The target is the bacterial hydroxyphenylacetyl-CoA thioesterase PaaI: MSDEHVTLSGELKEWLLNDPFPRLLGVEIVELKPGYSRVRLKVTEQMTNIHGITHGGVIFTVADVAFGTASNSRGVPAVGINMNISYLKKSTPGDELVATAREENLTRHTGLYRITVENQRGELVAVASGLVYRQNRQKET

The starting design is a 78-residue minibinder: GIHAEAERLIALVPQVPDGEAEAAFDEAFESLLRTGAAIFNDPNLSRREKRQHFARLDELFEELDAAEDAVDARIANQ

Predicted starting complex, target first:
Amino acid sequence: MSDEHVTLSGELKEWLLNDPFPRLLGVEIVELKPGYSRVRLKVTEQMTNIHGITHGGVIFTVADVAFGTASNSRGVPAVGINMNISYLKKSTPGDELVATAREENLTRHTGLYRITVENQRGELVAVASGLVYRQNRQKET
Amino acid sequence: GIHAEAERLIALVPQVPDGEAEAAFDEAFESLLRTGAAIFNDPNLSRREKRQHFARLDELFEELDAAEDAVDARIANQ
């Protein structure tokens, strides 16, 4: 029985381990499949803005990690070109934020992804969309 | 149109002197990234239109790769 899920997550775990900022925030991969990723983050008191709510940068980071792991999950290196985010609901310390990235379109050199960020109650905290460049050179050998 | 800058820059890559080839490639590549972002952020394009533009962008990445390969082969033979 093939265990492709484990193989893909191993490479992406190494990518996360080499990225100090998501690691500092405690971002954890929950599920990883070709073109799909779920990651989570527990919001701490140190992740707040001056109003005592979750910093928008924390919400962006959990979305960005989902985007990066999903877009790199097919074995072709992919780098982000653009990401747009809309913040829809306030979050507070103690929340568990879950970001889900889904591939919407894939060409040889580009990929489009939709990202949602939900809290532990399933409420939509943010939505994002992202574009990657895929380093997918096809040469005859 | 939206691809015109990238098309022009790609066409120039094989025409520049060998010592300028990396810079010409980088400029064309950066133009393709800007084009991708412009397509992505254009509120007046439908989903179908954006898909068509991304398909063309994909072809242009291929053309740039081919131009780089041609330049690399030229340099290797000198």

The site on PaaI spans strands and loops. The strands present hydrophobic I81, L112, L131 and Y133 among small or polar residues such as N82, N84, N105, T110, S129 and G130. The loops carry T107, H109 and the positively charged R108, R137 and K139.

The binder meets this surface with helices 2 and 3. Its F29, L33, F40, N41 and F54 face the strands, its F61 reaches both regions, and its acidic D58, E62, D65, E68 and D69 face the loops. Every residue numbered above 78 belongs to the target.

Each mutant is compared with the template, meaning the best design so far. All structures and binding effects described here are computed, and none has been measured.

## Mutant 1: A to V at position 37

Changing A to V at position 37, in helix 2, is predicted to stabilize the complex greatly. Alanine only grazes the target's I81, N82 and L131, whereas valine rests against I81 and N82. Its extra methyl groups probably fill space that alanine leaves empty. Elsewhere, binder F54 gains contact with T110, while L33 leaves I81 and D69 loses its salt bridge to R137. This mutant becomes the template.

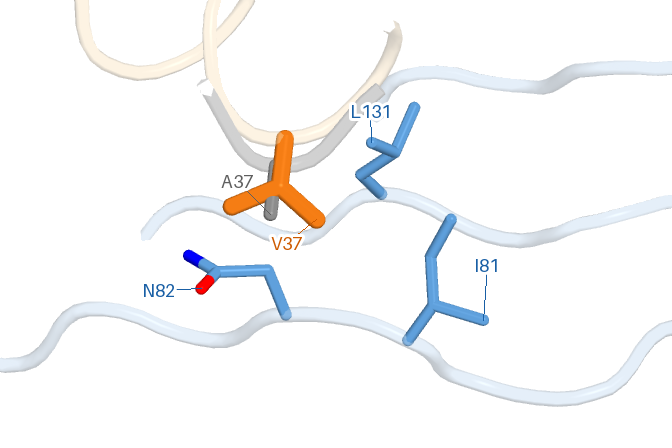
A to V at position 37, with the old side chain in gray, the new one in orange, and target residues I81, N82 and L131 in blue. Only one of the repeated predictions is pictured each time, with dashes for its possible hydrogen bonds; only those that persist from model to model count as bonds in the text.

## Mutant 2: D to E at position 65

The mutation of D to E at position 65, in helix 3, is computed to be favorable. Glutamate keeps aspartate's salt bridge with target R137, adds a backbone hydrogen bond with that residue, and both touches and hydrogen-bonds to H109. Binder D58 also gains a hydrogen bond to H109 as E62 loses its own, and D69 recovers its salt bridge. The longer side chain seems to let the same charge serve both loops. The template now carries V37 and E65.

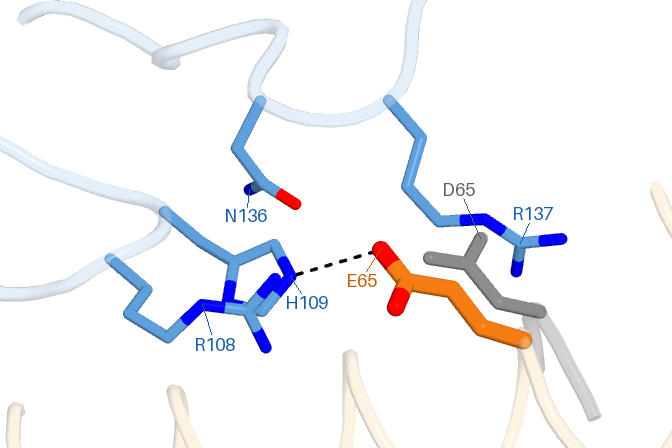
D to E at position 65, beside target residues R108, H109, N136 and R137.

## Mutant 3: F to L at position 54

With F to L at position 54, in helix 3, the mutant scores below the template. The phenyl ring covers the target's T110, L112 and L131, but leucine reaches only L112. Although still hydrophobic, it appears too small to span the patch, and F54 stays.

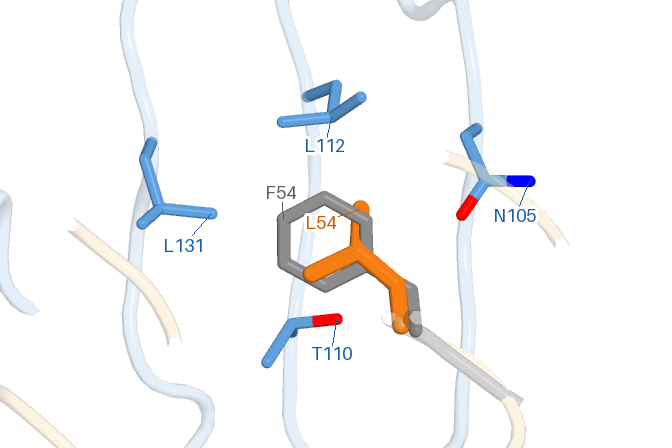
F to L at position 54, with target residues N105, T110, L112 and L131.

## Mutant 4: F to D at position 61

Mutating F to D at position 61, in helix 3, is predicted to be severely damaging. Phenylalanine lies against target H109 and Y133. Aspartate touches both and adds a hydrogen bond to Y133, and binder D69 gains a salt bridge to K139. However, binder D58 and E65 each lose a hydrogen bond to H109, and E62 no longer rests on it. The new polar contacts probably cannot repay the loss of the ring and the cost of drawing a charge out of water.

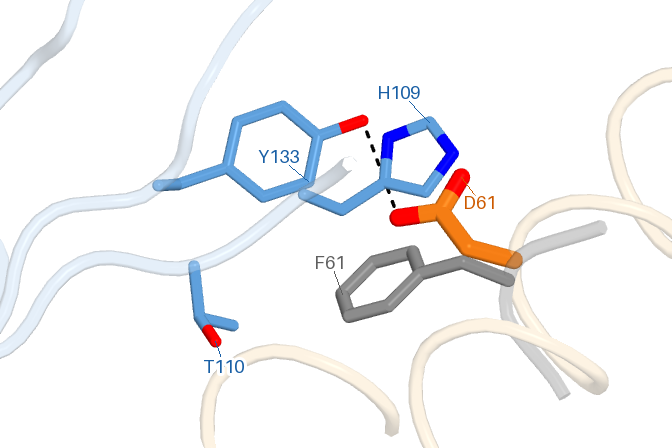
F to D at position 61, with target residues H109, T110 and Y133.

## Mutant 5: N to S at position 41

The change of N to S at position 41, in helix 2, is computed to be unfavorable. Asparagine hydrogen-bonds to target N84, while serine merely brushes N82. Serine can form hydrogen bonds too, but is probably too short to reach this partner, so the template keeps N41.

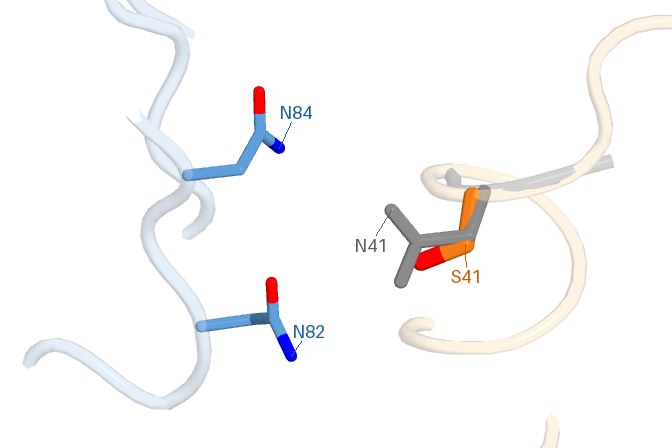
N to S at position 41, near target residues N82 and N84.

## Mutant 6: F to N at position 61

The mutant with F to N at position 61 scores far below the template. Asparagine still touches target H109, but trades the ring's packing against Y133 for a hydrogen bond. Binder D58, E62 and E65 each lose an interaction with H109. Since asparagine is neutral, charge alone is unlikely to explain the aspartate result, and the missing nonpolar surface is a more plausible shared cause.

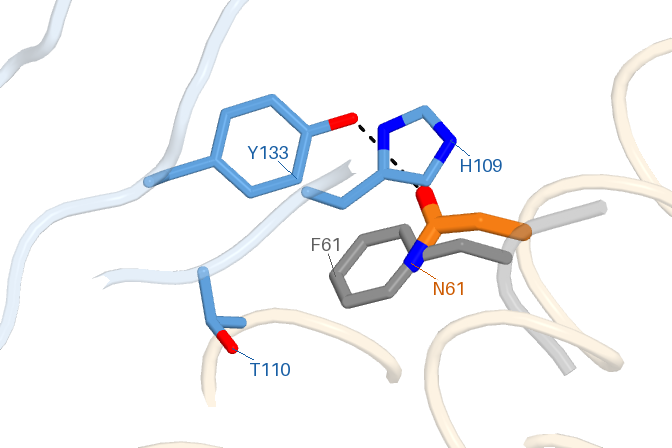
F to N at position 61, beside H109, T110 and Y133 of the target.

## Mutant 7: F to P at position 61

Changing F to P at position 61 is predicted to destabilize the complex strongly. Proline keeps contact with target H109 and Y133, but its neighbors rearrange: binder D58 and E65 lose hydrogen bonds to H109, and E62 exchanges its packing there for a hydrogen bond. Proline lacks both a broad aromatic face and a backbone NH, so it may shrink the contact and strain helix 3 at once.

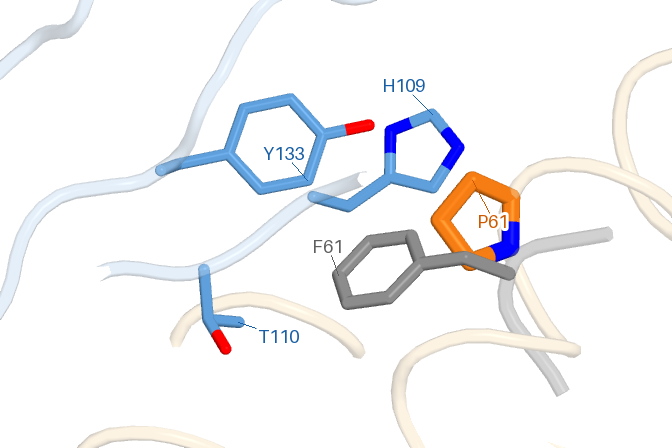
F to P at position 61, with the target's H109, T110 and Y133.

## Mutant 8: D to L at position 58

The mutation of D to L at position 58, in helix 3, is computed to be highly unfavorable. Aspartate hydrogen-bonds to target T107 and H109 and to the backbone of R108 and H109. The leucine mutant cannot be placed reliably on the target, so its contacts are unknown. A leucine side chain cannot make any of those bonds, which suggests that the carboxylate anchors the binder on this loop.

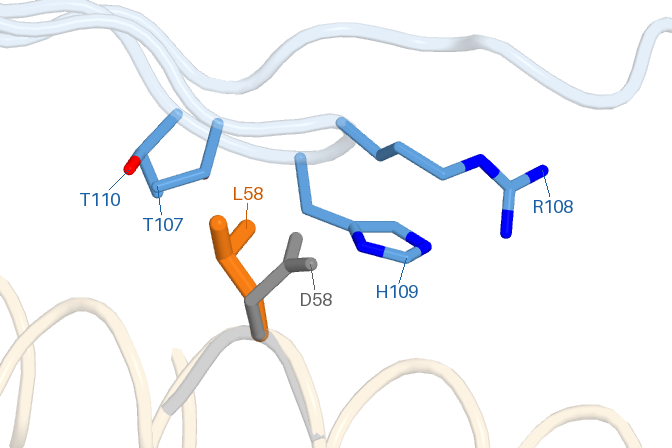
D to L at position 58, with the mutant overlaid on the template's pose beside target residues T107, R108, H109 and T110.

## Mutant 9: F to V at position 54

With F to V at position 54, the design scores far below the template. Valine touches target T110 but gives up L112 and L131. Binder D58, E62 and E65 also lose interactions with H109, although N41 gains a hydrogen bond to N82. Valine likely leaves the hydrophobic patch underfilled, and its branching at the beta carbon, next to the backbone, is generally a poor fit for helices.

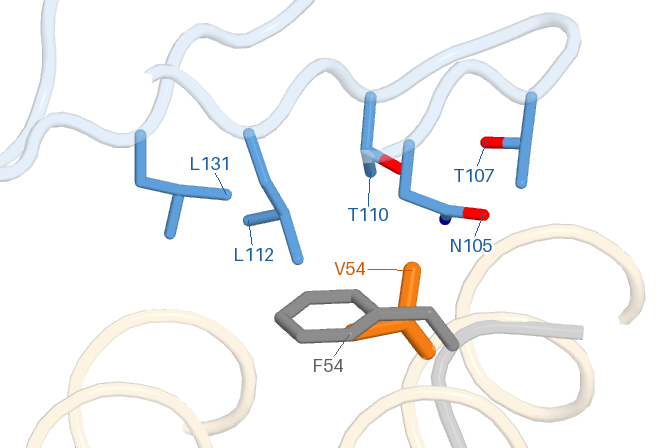
F to V at position 54, among target residues N105, T107, T110, L112 and L131.

## Mutant 10: E to P at position 62

Mutating E to P at position 62, in helix 3, is predicted to be very damaging. Glutamate forms a salt bridge with target R108 and leans on H109. Proline loses the bridge and hardly reaches H109, and binder E65 lets go of H109 as well. Lost charge and a disturbed helix may both contribute, and this mutant cannot separate them.

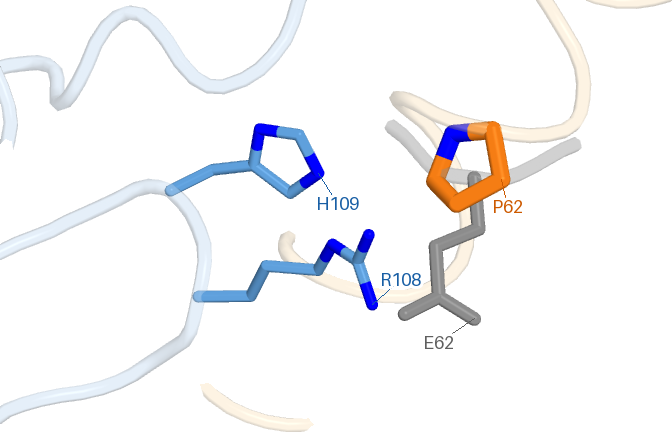
E to P at position 62, next to target residues R108 and H109.

## Mutant 11: F to Y at position 54

The change of F to Y at position 54 is predicted to destabilize the complex. Tyrosine preserves the ring's contacts with target L112 and L131 but loses T110. Its hydroxyl finds no hydrogen-bond partner on the target, so it may shift the ring while offering nothing in return.

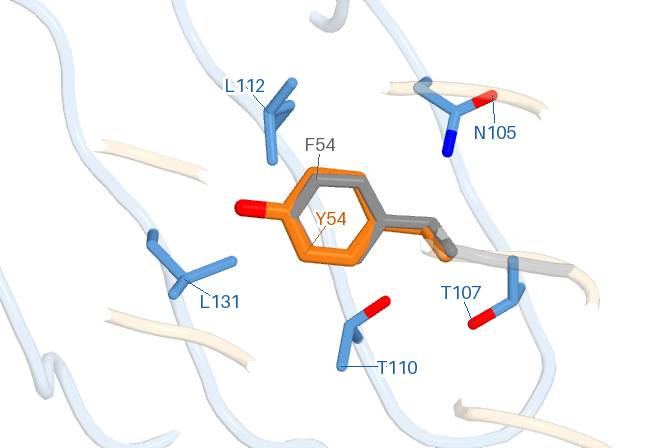
F to Y at position 54, with the target's N105, T107, T110, L112 and L131.

## Mutant 12: R to H at position 51

Changing R to H at position 51, in helix 3, is predicted to be tolerated, scoring about level with the template. Arginine only skims target N105. Histidine sits against E104 and N105, and binder R47 also meets E104. These added contacts bring no clear predicted gain, perhaps because they lie at the rim of the site. R51 stays.

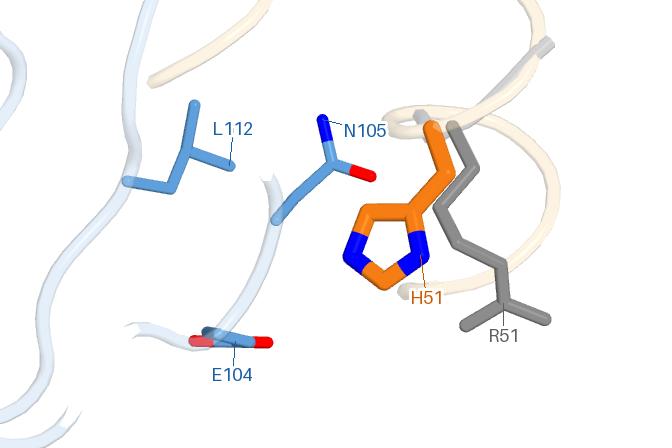
R to H at position 51, near target residues E104, N105 and L112.

## Mutant 13: F to I at position 54

The mutation of F to I at position 54 is computed to be strongly unfavorable. Of the ring's target partners, isoleucine retains only L112. Binder D58 and E65 lose interactions with H109, while E62 gains a hydrogen bond to it. Leucine is the same size and also touches L112, yet costs less, so shape seems to matter: isoleucine shares valine's beta branch.

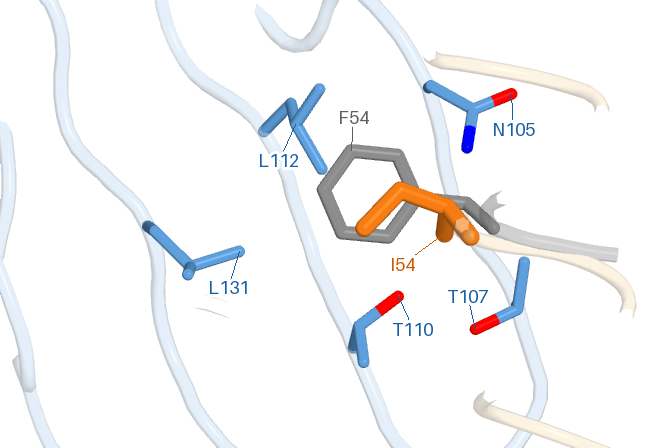
F to I at position 54, beside target residues N105, T107, T110, L112 and L131.

## Mutant 14: F to H at position 29

With F to H at position 29, in helix 2, the mutant scores about the same as the template. Both rings lie against target Y133, and histidine adds a hydrogen bond to it. That bond may just offset the loss of hydrophobic character. The template keeps F29.

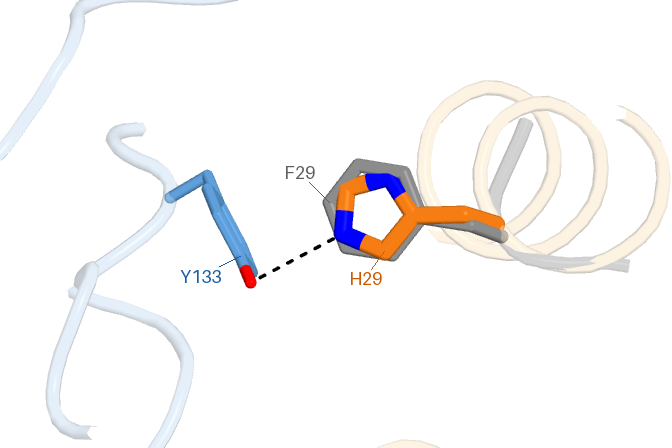
F to H at position 29, next to the target's Y133.

## Mutant 15: D to H at position 58

Mutating D to H at position 58 is predicted to destabilize the complex greatly. Histidine touches target T107 and hydrogen-bonds to H109, but loses aspartate's bonds to T107 and to the loop backbone. Together with the leucine result, this suggests that polarity is not enough, and that the loop needs a compact carboxylate to accept its hydrogen bonds.

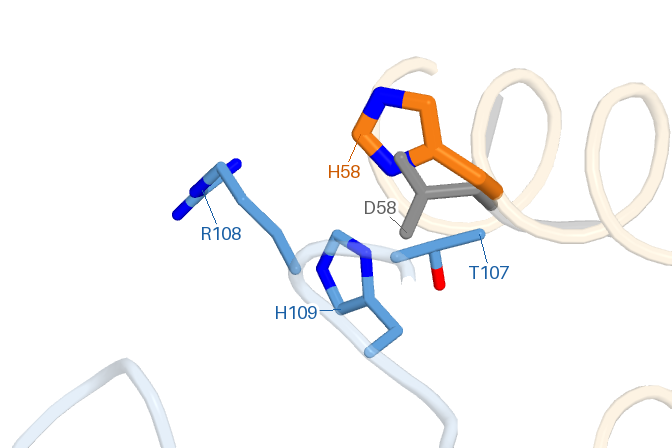
D to H at position 58, with target residues T107, R108 and H109.

## Mutant 16: G to M at position 36

The mutant with G to M at position 36, in helix 2, scores below the template. Glycine makes only glancing contact with target L131, whereas methionine reaches I81, T110, L131 and Y133. These local gains do not explain the result. Farther away, binder E65 loses its packing against H109 and E68 its salt bridge to K139, so the added bulk may nudge the binder off the loops.

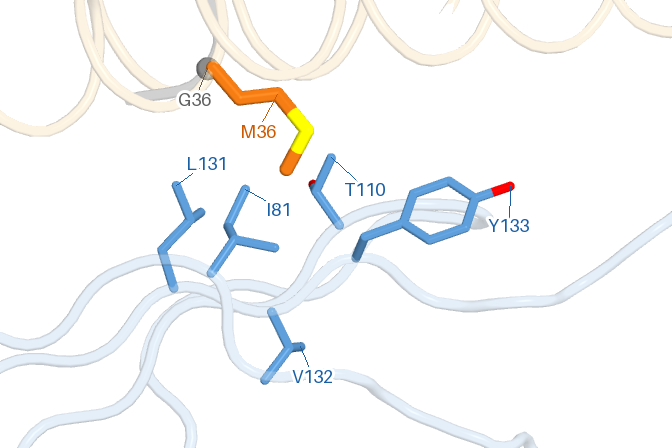
G to M at position 36, among target residues I81, T110, L131, V132 and Y133.

## Mutant 17: F to H at position 61

The change of F to H at position 61 is computed to be unfavorable. Histidine keeps the contacts with target H109 and Y133, though binder E65 no longer rests against H109. The penalty is smaller than with aspartate, asparagine or proline, plausibly because a flat ring partly replaces phenylalanine despite being smaller and more polar.

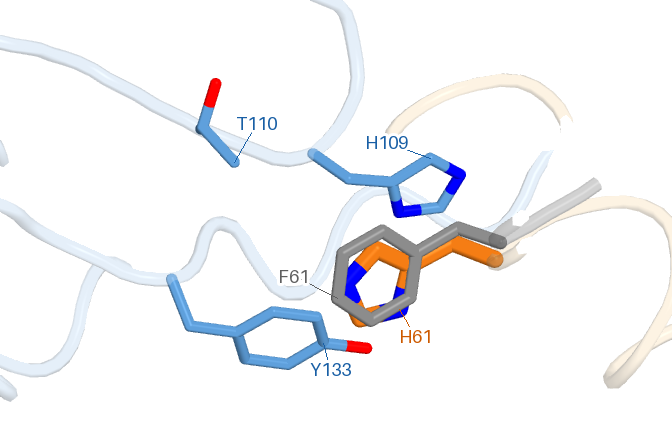
F to H at position 61, near target residues H109, T110 and Y133.

## Mutant 18: F to M at position 40

Changing F to M at position 40, in helix 2, is predicted to be advantageous. Methionine keeps the ring's contacts with target N82, L112, S129 and G130, but not L131. Nearby, binder L33 replaces V37 against I81, F54 shifts from T110 to N105, and D58 stops leaning on R108. The contacts offer no obvious reason for the gain, though a flexible chain may fit the strands more comfortably than a rigid ring. M40 joins V37 and E65 in the template.

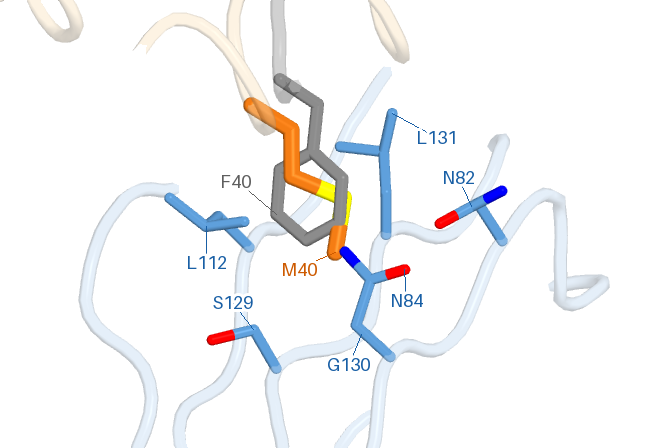
F to M at position 40, with target residues N82, N84, L112, S129, G130 and L131.

## Mutant 19: F to L at position 61

With F to L at position 61, the mutant scores below the new template. Leucine still meets target H109 and Y133, but binder E65 loses its hold on H109. Binder D58 trades a hydrogen bond to H109 for packing against R108 and H109, and E62 gains a hydrogen bond to H109. Leucine offers hydrophobicity and histidine a flat ring, but this position appears to prefer both together.

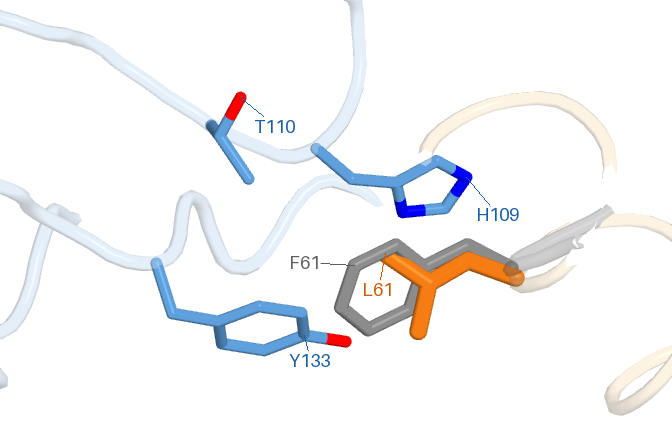
F to L at position 61, beside the target's H109, T110 and Y133.

## The final design

The best design of the series combines A to V at position 37, F to M at position 40 and D to E at position 65. It scores far above the start, and its interface is predicted with confidence.

Its sequence is: GIHAEAERLIALVPQVPDGEAEAAFDEAFESLLRTGVAIMNDPNLSRREKRQHFARLDELFEELEAAEDAVDARIANQ

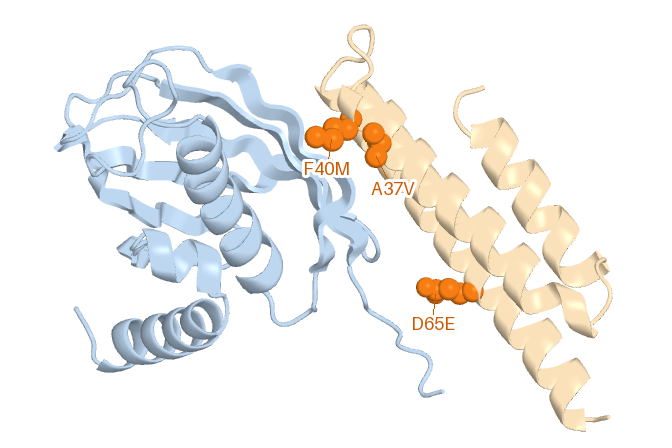
The whole final complex, with the target in pale blue, the binder in pale orange, and the side chains that differ from the start as orange spheres.

## What PaaI wants from a binder

Over the target's strands, the predictions favor hydrophobic side chains of well-matched size: valine at binder position 37, methionine at 40, and phenylalanine at 54 and 61. Position 36 does better with glycine than with bulky methionine, and position 41 with an asparagine that reaches target N84 than with serine. Positions 29 and 51 accept histidine without clear benefit.

Along the loops, the predictions favor acidic residues with suitable reach: aspartate at 58 for the target's T107 to H109 segment, glutamate at 62 for R108, and glutamate at 65 for H109 and R137. Binder D69 and D72 add modelled salt bridges to R137 and K139, though no mutant tests them.

The changes to avoid most, by these predictions, are replacing D58, putting beta-branched residues at 54 or small polar ones at 61, and placing proline at 61 or 62. Extra contacts alone are a poor guide, since several mutants that gain them also loosen the network around target H109 and score lower.